# Reading a minibinder's interface with an integrase

The target is an integrase from Bacillales, or possibly one domain of it: MTTSSKSPFVIGEIEGYSKDFSTLISMMDYTRETTIRAVQDLSVEALDYRINGTGNSIGMLLAHLVAVEKIYQYLTTEAKDLPDEEIERYADTLQPALDLGEAAIIISGNPAEFYLEDMAKTREKSLELFRQLPDSWLYETTPWWEDELSNNYFKWFHVFEDELSHRGQIRIIKKHYELSQK

The starting binder is a 93-residue miniprotein: SRVRFYPESSASELRDAWRRIPEDPREHAANLLFRFLRKRRGLSEEDAERRVRSFLRDVPEDKSVSDTLREFFRRPGGGAMRDFLELLVHLAS

Modelled complex:
Amino acid sequence: MTTSSKSPFVIGEIEGYSKDFSTLISMMDYTRETTIRAVQDLSVEALDYRINGTGNSIGMLLAHLVAVEKIYQYLTTEAKDLPDEEIERYADTLQPALDLGEAAIIISGNPAEFYLEDMAKTREKSLELFRQLPDSWLYETTPWWEDELSNNYFKWFHVFEDELSHRGQIRIIKKHYELSQK
Amino acid sequence: SRVRFYPESSASELRDAWRRIPEDPREHAANLLFRFLRKRRGLSEEDAERRVRSFLRDVPEDKSVSDTLREFFRRPGGGAMRDFLELLVHLAS
């Protein structure tokens, strides 16, 4: 659990975490705070809105952020020790939100609290994992796309980098929704 | 219905292929599997193409990219499901 006394504009030490994990968590925290501020007061109608009736809604994108974080939790820590059939079942539960588009259209009808609670619960598990892992784990390289390598630090950077990209999409959808109400 | 494979023989070609996304989902999935077999399993281009084409004969043509990938890794000899997860996350990016 990240202490609430730390400035959101300071990348730095967080009680209970190493320096490297504190750096990662600081960046994840700020990113998440800006996502929350963008969506926390939106109605169900706003969260379900799709520009011109196509594309992704804000709700779908929020569910996507959860699915990405969950799959990286498994990919970087748990998946290596799980049977293939369990990994497949887990992937099946996440696939609509990971795919977005038509597969994710069933994600609708939820208030902001629904998504924010799921995001917070998912993040708490990530933070618990980070509390237990050594710094060397961040620098362990594993296969990435094709014959490239990446380390766990890059993979977890990608988790919040993906969130930042989608927050830009969220802002655009939000603006279009506001205009559609005039 | 016949998918087209894009050979990858250098780092420059790899980067070009990475930025190239076939519009057809079946062709997209086929090339992801082809590159996986080439790079992670070490198959020749001929053997990788043959294996992907053989696999696709039993896969409905309207299957999504991610569902096609899942089917491949689920079958005997397809590989570990963790490899499917990595491809799925890549598609989501």

The target site is largely helical. It includes nonpolar residues such as Ile71, Leu75 and Leu98, polar ones such as Gln95 and His158, and several acidic side chains, along with a strand and loop region running from Pro143 to Asp147.

All structures and binding effects here are computed predictions and should not be taken as experimental results. Replacements are always in the binder, and each design is made from and compared with the template, the best design so far. The first template is the starting binder, which cannot be placed reliably on the target.

## Phe84→Tyr and Glu86→Pro

What happens when helix 5 receives a hydroxyl and a proline? The design is predicted to bind more weakly, and the template stays. Neither version has a dependable position on the target, so contacts cannot explain the difference. Proline lacks the backbone NH that a helix needs, which makes it a plausible culprit.

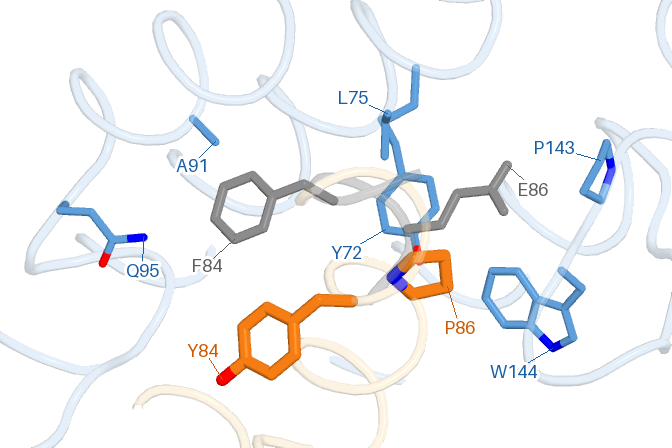
Phe84→Tyr and Glu86→Pro near the target's Leu75, Ala91 and Trp144, with old side chains gray, new ones orange and target residues blue. Each close-up shows one of several predicted models, with close polar atoms joined by dashes; the description keeps to bonds found in a majority of the models.

## Arg70→Lys and His90→Phe

How does the binder respond to a different cation in helix 4 and a less polar ring in helix 5? Predicted binding is improved, and this design becomes the template. A clear interface now appears. Lys70 forms a salt bridge with the target's Asp92 and a hydrogen bond to its Gln95, while Phe90 rests against the target's Trp144 and Trp145. A positive charge suits the acidic patch and a nonpolar ring suits the tryptophans, so either replacement could be responsible.

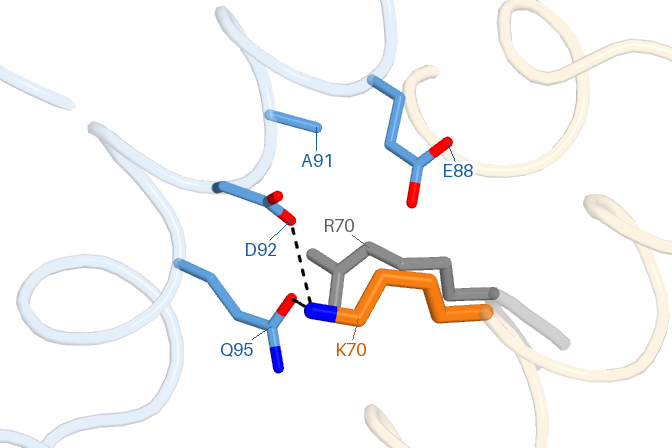
Arg70→Lys beside the target's Glu88, Asp92 and Gln95.

## Arg20→Glu and Leu43→Ile

What comes of reversing a charge in helix 1 and reshaping a loop side chain? Predicted binding is essentially unchanged, and the template is kept. Neither position makes lasting contact with the target before or after, which probably explains the tolerance.

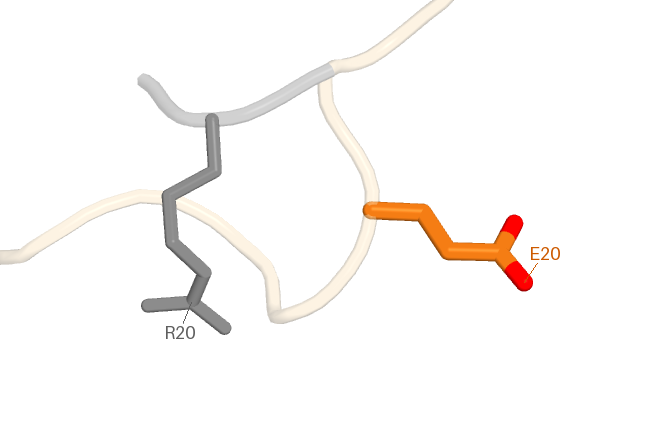
Arg20→Glu, with the old binder overlaid on the new pose and no target residue near enough to draw.

## Lys70→Arg and Ser93→Arg

How does arginine fare in helix 4 and at the binder's tail? The pair is expected to reduce affinity and is dropped. In the template, Lys70 engages the target's Asp92 and Gln95, and Ser93 nestles against its His158 with a hydrogen bond. The variant cannot be positioned reliably. Arginine keeps the charge at 70 but changes its geometry, and at 93 it may be too bulky.

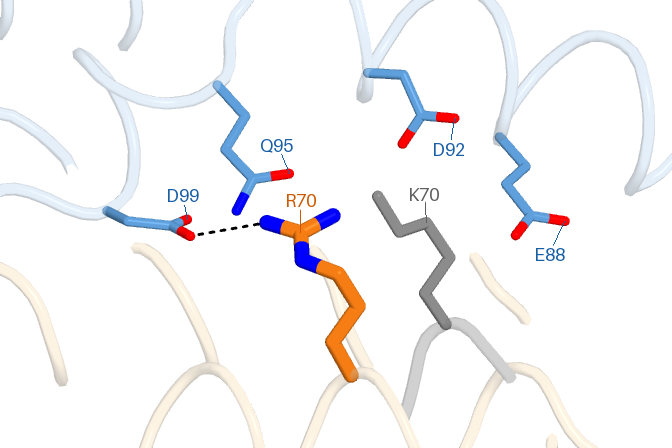
Lys70→Arg near the target's Asp92, Gln95 and Asp99.

## Lys39→Tyr and Phe90→Tyr

What do tyrosines do in helices 2 and 5? This design is predicted to bind far more weakly, so the template stands. Lys39 lay against the target's Glu146 and Phe90 against its tryptophan pair, but now the binding arrangement is uncertain. One replacement removes a positive charge beside an acid, and the other adds a hydroxyl to a largely nonpolar contact. Both could be costly.

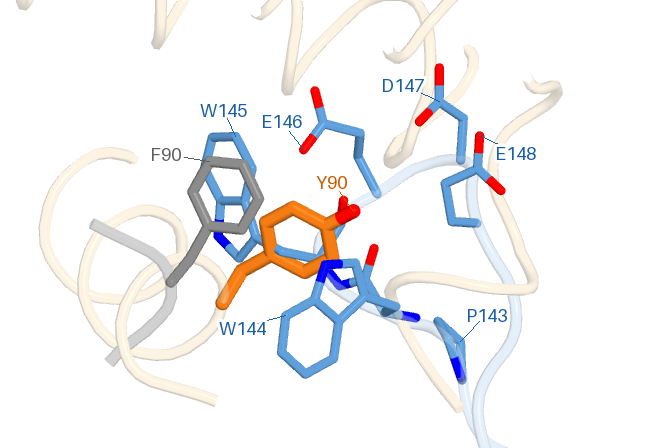
Phe90→Tyr, overlaid on the earlier pose, near the target's Trp144, Trp145 and Glu146.

## Ser10→Arg and Met81→Tyr

What follows from larger side chains in an early loop and in helix 5? Predicted binding is sharply reduced, and neither is kept. Ser10 had no persistent partner, whereas Met81 lay across the target's Asp84, Ile87 and Glu88. The variant has no trustworthy placement. A rigid ring may fit poorly where flexible methionine could adapt, although Arg10 cannot be excluded as a cause.

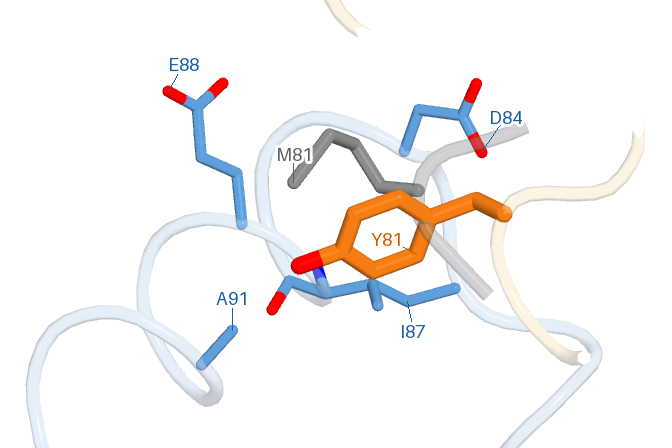
Met81→Tyr, overlaid on the earlier pose, beside the target's Asp84, Ile87 and Glu88.

## Phe84→Ile, Leu88→Val and Ser93→Thr

How do three β-branched residues behave in helix 5 and the tail? They are expected to reduce affinity greatly, and the template remains. Phe84 covered the target's Ala91, Leu88 met its Leu98, and Ser93 bonded to its His158. None of these contacts can be followed in the variant, whose position is unresolved. Branching next to the backbone is less favorable in helices, and the smaller side chains at 84 and 88 may leave gaps.

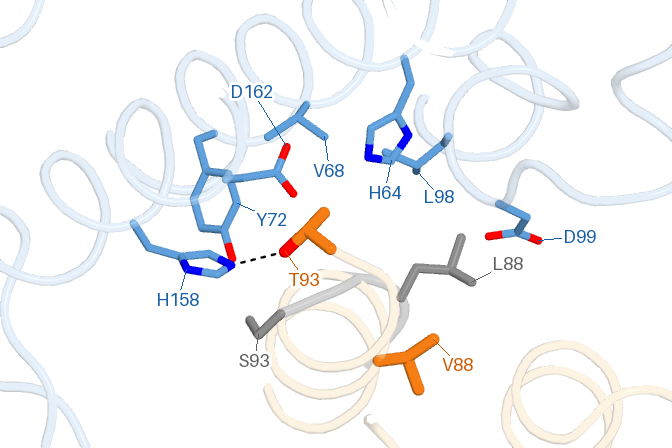
Ser93→Thr and Leu88→Val near the target's Leu98, His158 and Asp162.

## Phe36→Leu and Val89→Ile

What if a nonpolar residue shrinks in helix 2 while another grows in helix 5? Predicted binding stays about level, and the template is retained. Leu36 meets the target's Trp145 as phenylalanine did. Ile89 keeps valine's contacts with the target's Ile71 and Tyr72 but loses Leu75, and Ser93 no longer sits snugly against the target's His158. The effects may be small, or they may cancel.

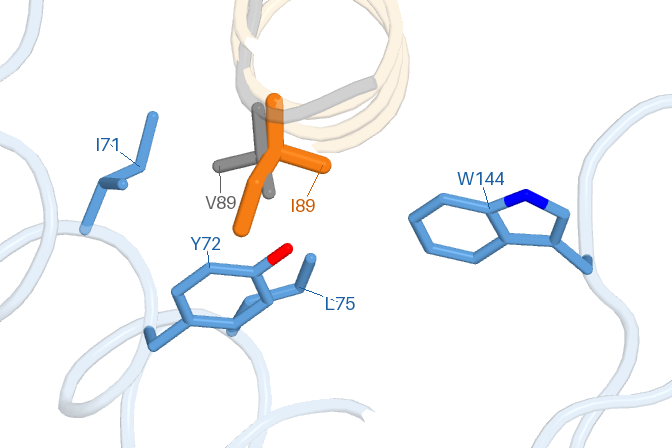
Val89→Ile among the target's Ile71, Tyr72, Leu75 and Trp144.

## Arg82→Asp, Leu85→Ala and Leu87→His

How does helix 5 take a charge reversal and the exchange of two leucines? The design is predicted to bind much more weakly and is set aside. Arg82 hydrogen-bonded to the backbone of the target's Lys80. Leu85 sat among the target's Ile71, Tyr74, Ile87 and Ala91, and Leu87 touched its Trp145. With these replaced, no convincing complex emerges. Alanine probably underfills the nonpolar patch, histidine adds polarity, and aspartate cannot donate arginine's hydrogen bond.

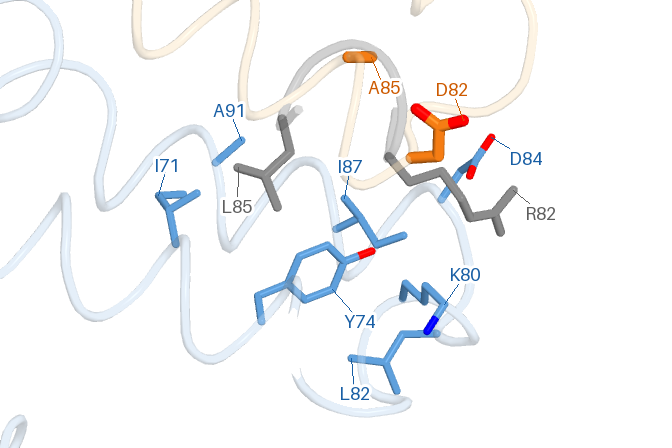
Arg82→Asp and Leu85→Ala, overlaid on the earlier pose, near the target's Ile71, Tyr74, Lys80 and Ile87.

## Ala80→Ser, Arg82→Ile and Val89→Ile

What do a loop serine and two isoleucines in helix 5 bring? Together they are predicted to tighten binding, and all three enter the template. Ser80 only grazes the target's Asp84, as alanine did. Ile82 trades arginine's backbone hydrogen bond for packing against the target's Lys80 and Ile87. Ile89 keeps the target's Ile71 and Tyr72, gives up Leu75, and reaches Val68, Trp144 and His158.

Better nonpolar packing is a reasonable explanation. However, Val89→Ile brought no net gain alongside Phe36→Leu, so it cannot claim the credit alone.

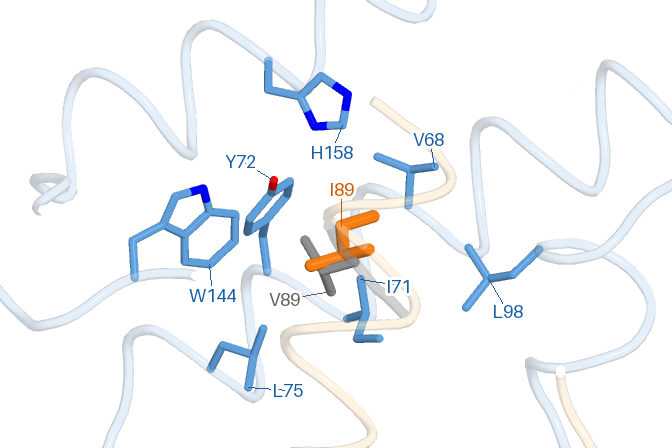
Val89→Ile surrounded by the target's Val68, Ile71, Tyr72, Trp144 and His158.

## Phe36→Leu, Met81→Leu and Ile82→Val

What is the effect of three conservative nonpolar replacements in helices 2 and 5? Predicted binding is reduced, leaving the template in place. Leu81 preserves methionine's packing partners, but this time Leu36 loses hold of the target's Trp145. Val82 merely brushes the target's Leu75, Lys80 and Ile87, where isoleucine fitted closely against the latter two. The smaller side chains at 36 and 82 seem to fall short.

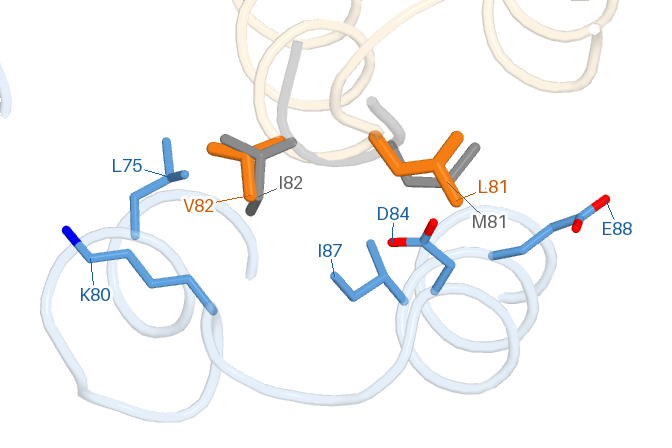
Met81→Leu and Ile82→Val near the target's Lys80, Asp84, Ile87 and Glu88.

## Leu32→Asn and Lys39→Arg

How does helix 2 respond to an amide and a different cation? A large loss of affinity is expected, and both are discarded. Leu32 skimmed the target's Trp145 and Lys39 leaned on its Glu146, while the variant's placement is unreliable. Those modest contacts do not readily explain so large a change. Asparagine might disturb the binder's own fold, or position 39 may need lysine's shape as well as its charge.

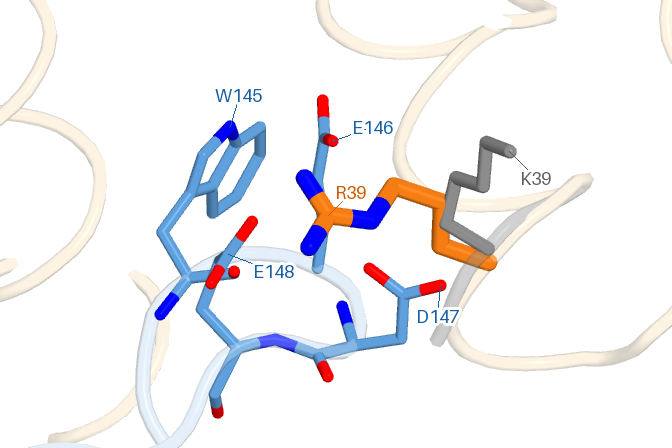
Lys39→Arg, overlaid on the earlier pose, beside the target's Trp145, Glu146 and Asp147.

## Ala11→Leu and Pro60→Gly

What results from a longer side chain in helix 1 and a more flexible loop? The design is predicted to bind more tightly and takes over as the template. Ala11 hardly reached the target's Trp145 and Glu146, whereas Leu11 settles against both, although the binder's Arg35 stops packing against Glu146. Position 60 stays clear of the target. Leucine's reach is the visible explanation, but an indirect effect of glycine remains possible.

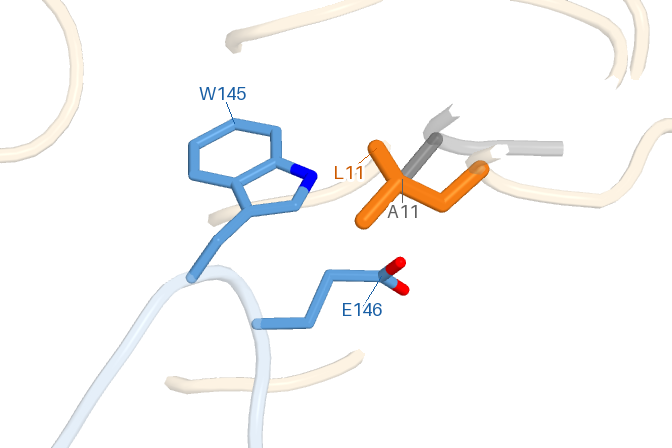
Ala11→Leu next to the target's Trp145 and Glu146.

## Ser80→Asn and Met81→His

What happens with an amide and an imidazole where the loop enters helix 5? Predicted binding falls steeply, so the template is unchanged. Ser80 lightly touched the target's Asp84. Met81 made a backbone hydrogen bond to that residue and lay along it, Ile87 and Glu88. The variant finds no well-defined position. As with tyrosine, a polar ring at 81 may be a poor substitute for a pliable chain, though neither ring is tested alone.

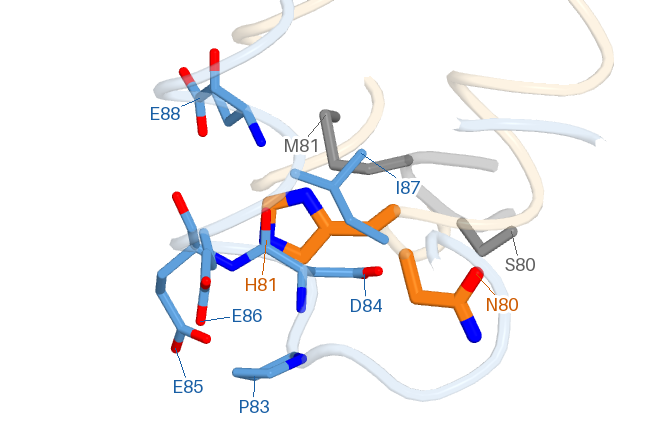
Met81→His and Ser80→Asn, overlaid on the earlier pose, near the target's Asp84, Ile87 and Glu88.

## Leu11→Val and Glu86→Ile

How do valine in helix 1 and isoleucine in helix 5 work together? The design is predicted to bind more weakly and is not carried forward. Val11 loses leucine's contacts with the target's Trp145 and Glu146. Ile86 lies against the target's Trp144 and Trp145, where glutamate only brushed Leu75 and Trp144.

Elsewhere, the binder's Arg35 and Phe90 regain the target's Glu146 and Trp144 respectively, while Phe84 and Ile89 lose the target's Ala91 and Val68. New contacts can evidently come at the expense of others. The result also fits a need for reach at position 11.

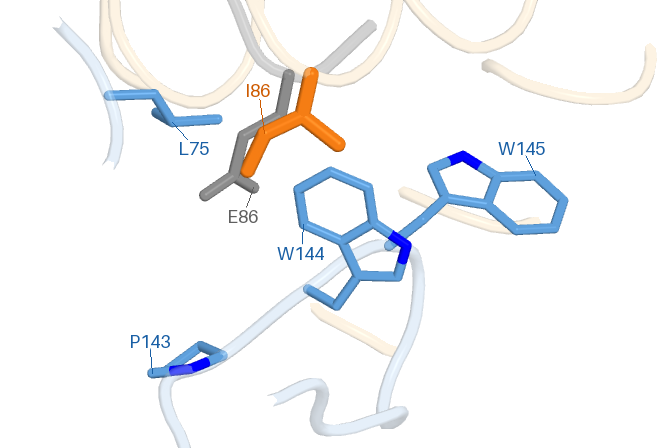
Glu86→Ile near the target's Leu75, Trp144 and Trp145.

## Ile21→Asn and Arg57→Glu

What do a polar loop residue and a charge reversal in helix 3 contribute? They are expected to enhance affinity, and the template adopts both. Neither position holds a contact with the target before or after, so the interface does not explain the gain. An effect on the binder's own conformation is one possibility.

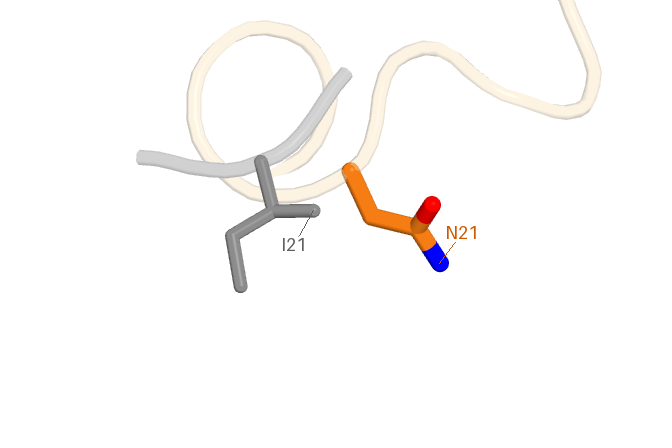
Ile21→Asn, with no target residue close enough to show.

## Arg38→Tyr, Val65→Leu and Thr68→Ile

What comes of making helices 2 and 4 more hydrophobic? Predicted binding is reduced, and the template holds. None of these residues, old or new, consistently touches the target. Contacts give no explanation, though the binder's internal packing may be affected.

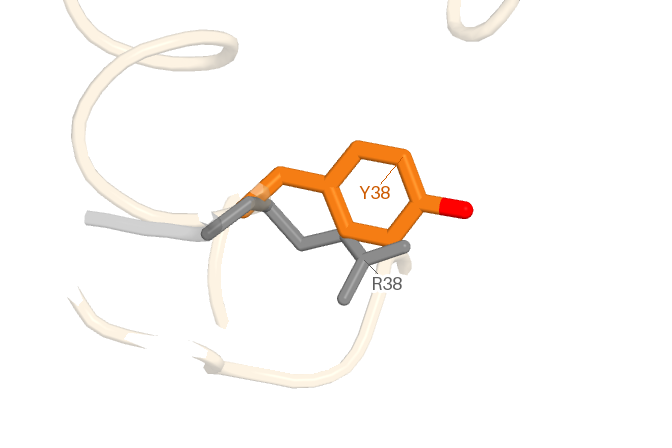
Arg38→Tyr, with no target residue within drawing range.

## Glu8→Asp and Val65→Leu

How does the binder fare with a shorter acid in a loop and leucine in helix 4? No appreciable change in binding is predicted, so the template stays. Both positions remain out of contact, although the binder's Ser12 gains hydrogen bonding to the target's Glu146. Leu65 appears tolerated here, which suggests that Tyr38 or Ile68 mattered more in the previous design.

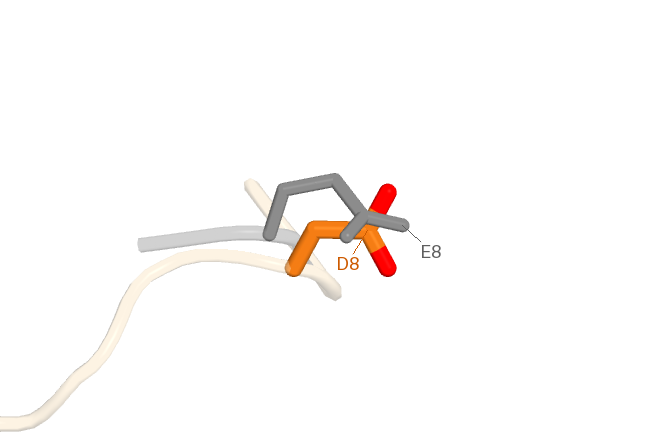
Glu8→Asp, with no target residue nearby to display.

## What the target wants from a binder

The best design is the template reached with Ile21→Asn and Arg57→Glu. It also carries Ala11→Leu, Pro60→Gly, Arg70→Lys, Ala80→Ser, Arg82→Ile, Val89→Ile and His90→Phe. It is predicted to bind far more tightly than the starting binder, with a confidently modelled interface.

Its sequence is: SRVRFYPESSLSELRDAWRRNPEDPREHAANLLFRFLRKRRGLSEEDAERRVRSFLEDVGEDKSVSDTLKEFFRRPGGGSMIDFLELLIFLAS

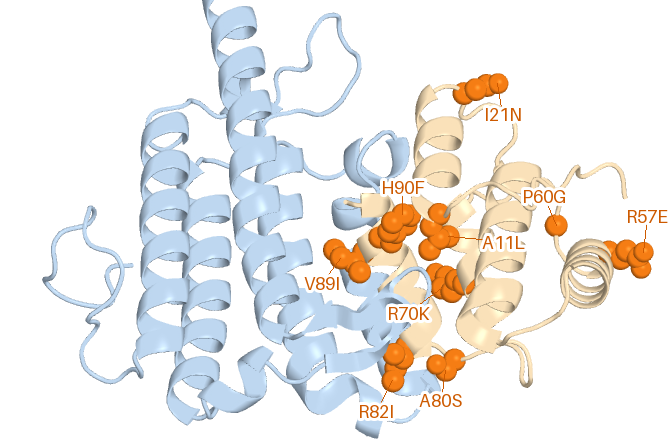
The final complex, with the target pale blue, the binder pale orange and side chains that differ from the start as orange spheres.

The predictions favor a well-filled nonpolar face on helix 5. Flexible Met81 and Ile82 cover the area around the target's Ile87, Leu85 and Ile89 sit against its Ile71 and neighboring tyrosines, and Phe84 and Leu88 meet its Ala91 and Leu98. The target's Trp145 is best served by sizeable nonpolar side chains, here Phe90 and Leu11.

Around this core, the predictions favor polar partners. The binder's Lys70, Arg74 and Arg35 form salt bridges with the target's Asp92, Glu88 and Glu146 respectively. Ser66 and Asp67 hydrogen-bond to the target's Asp99 and Gln95, Arg40 to the backbone of its Trp144, and the small Ser93 to its His158.

The predictions argue against shortening the nonpolar contacts, putting polar rings at 81 or 90, enlarging Ser93, replacing Lys39 or Lys70, or placing proline in helix 5. Because replacements always came in groups, these are patterns rather than verdicts on single residues. Positions away from the interface also deserve care, since they can move predicted binding in either direction.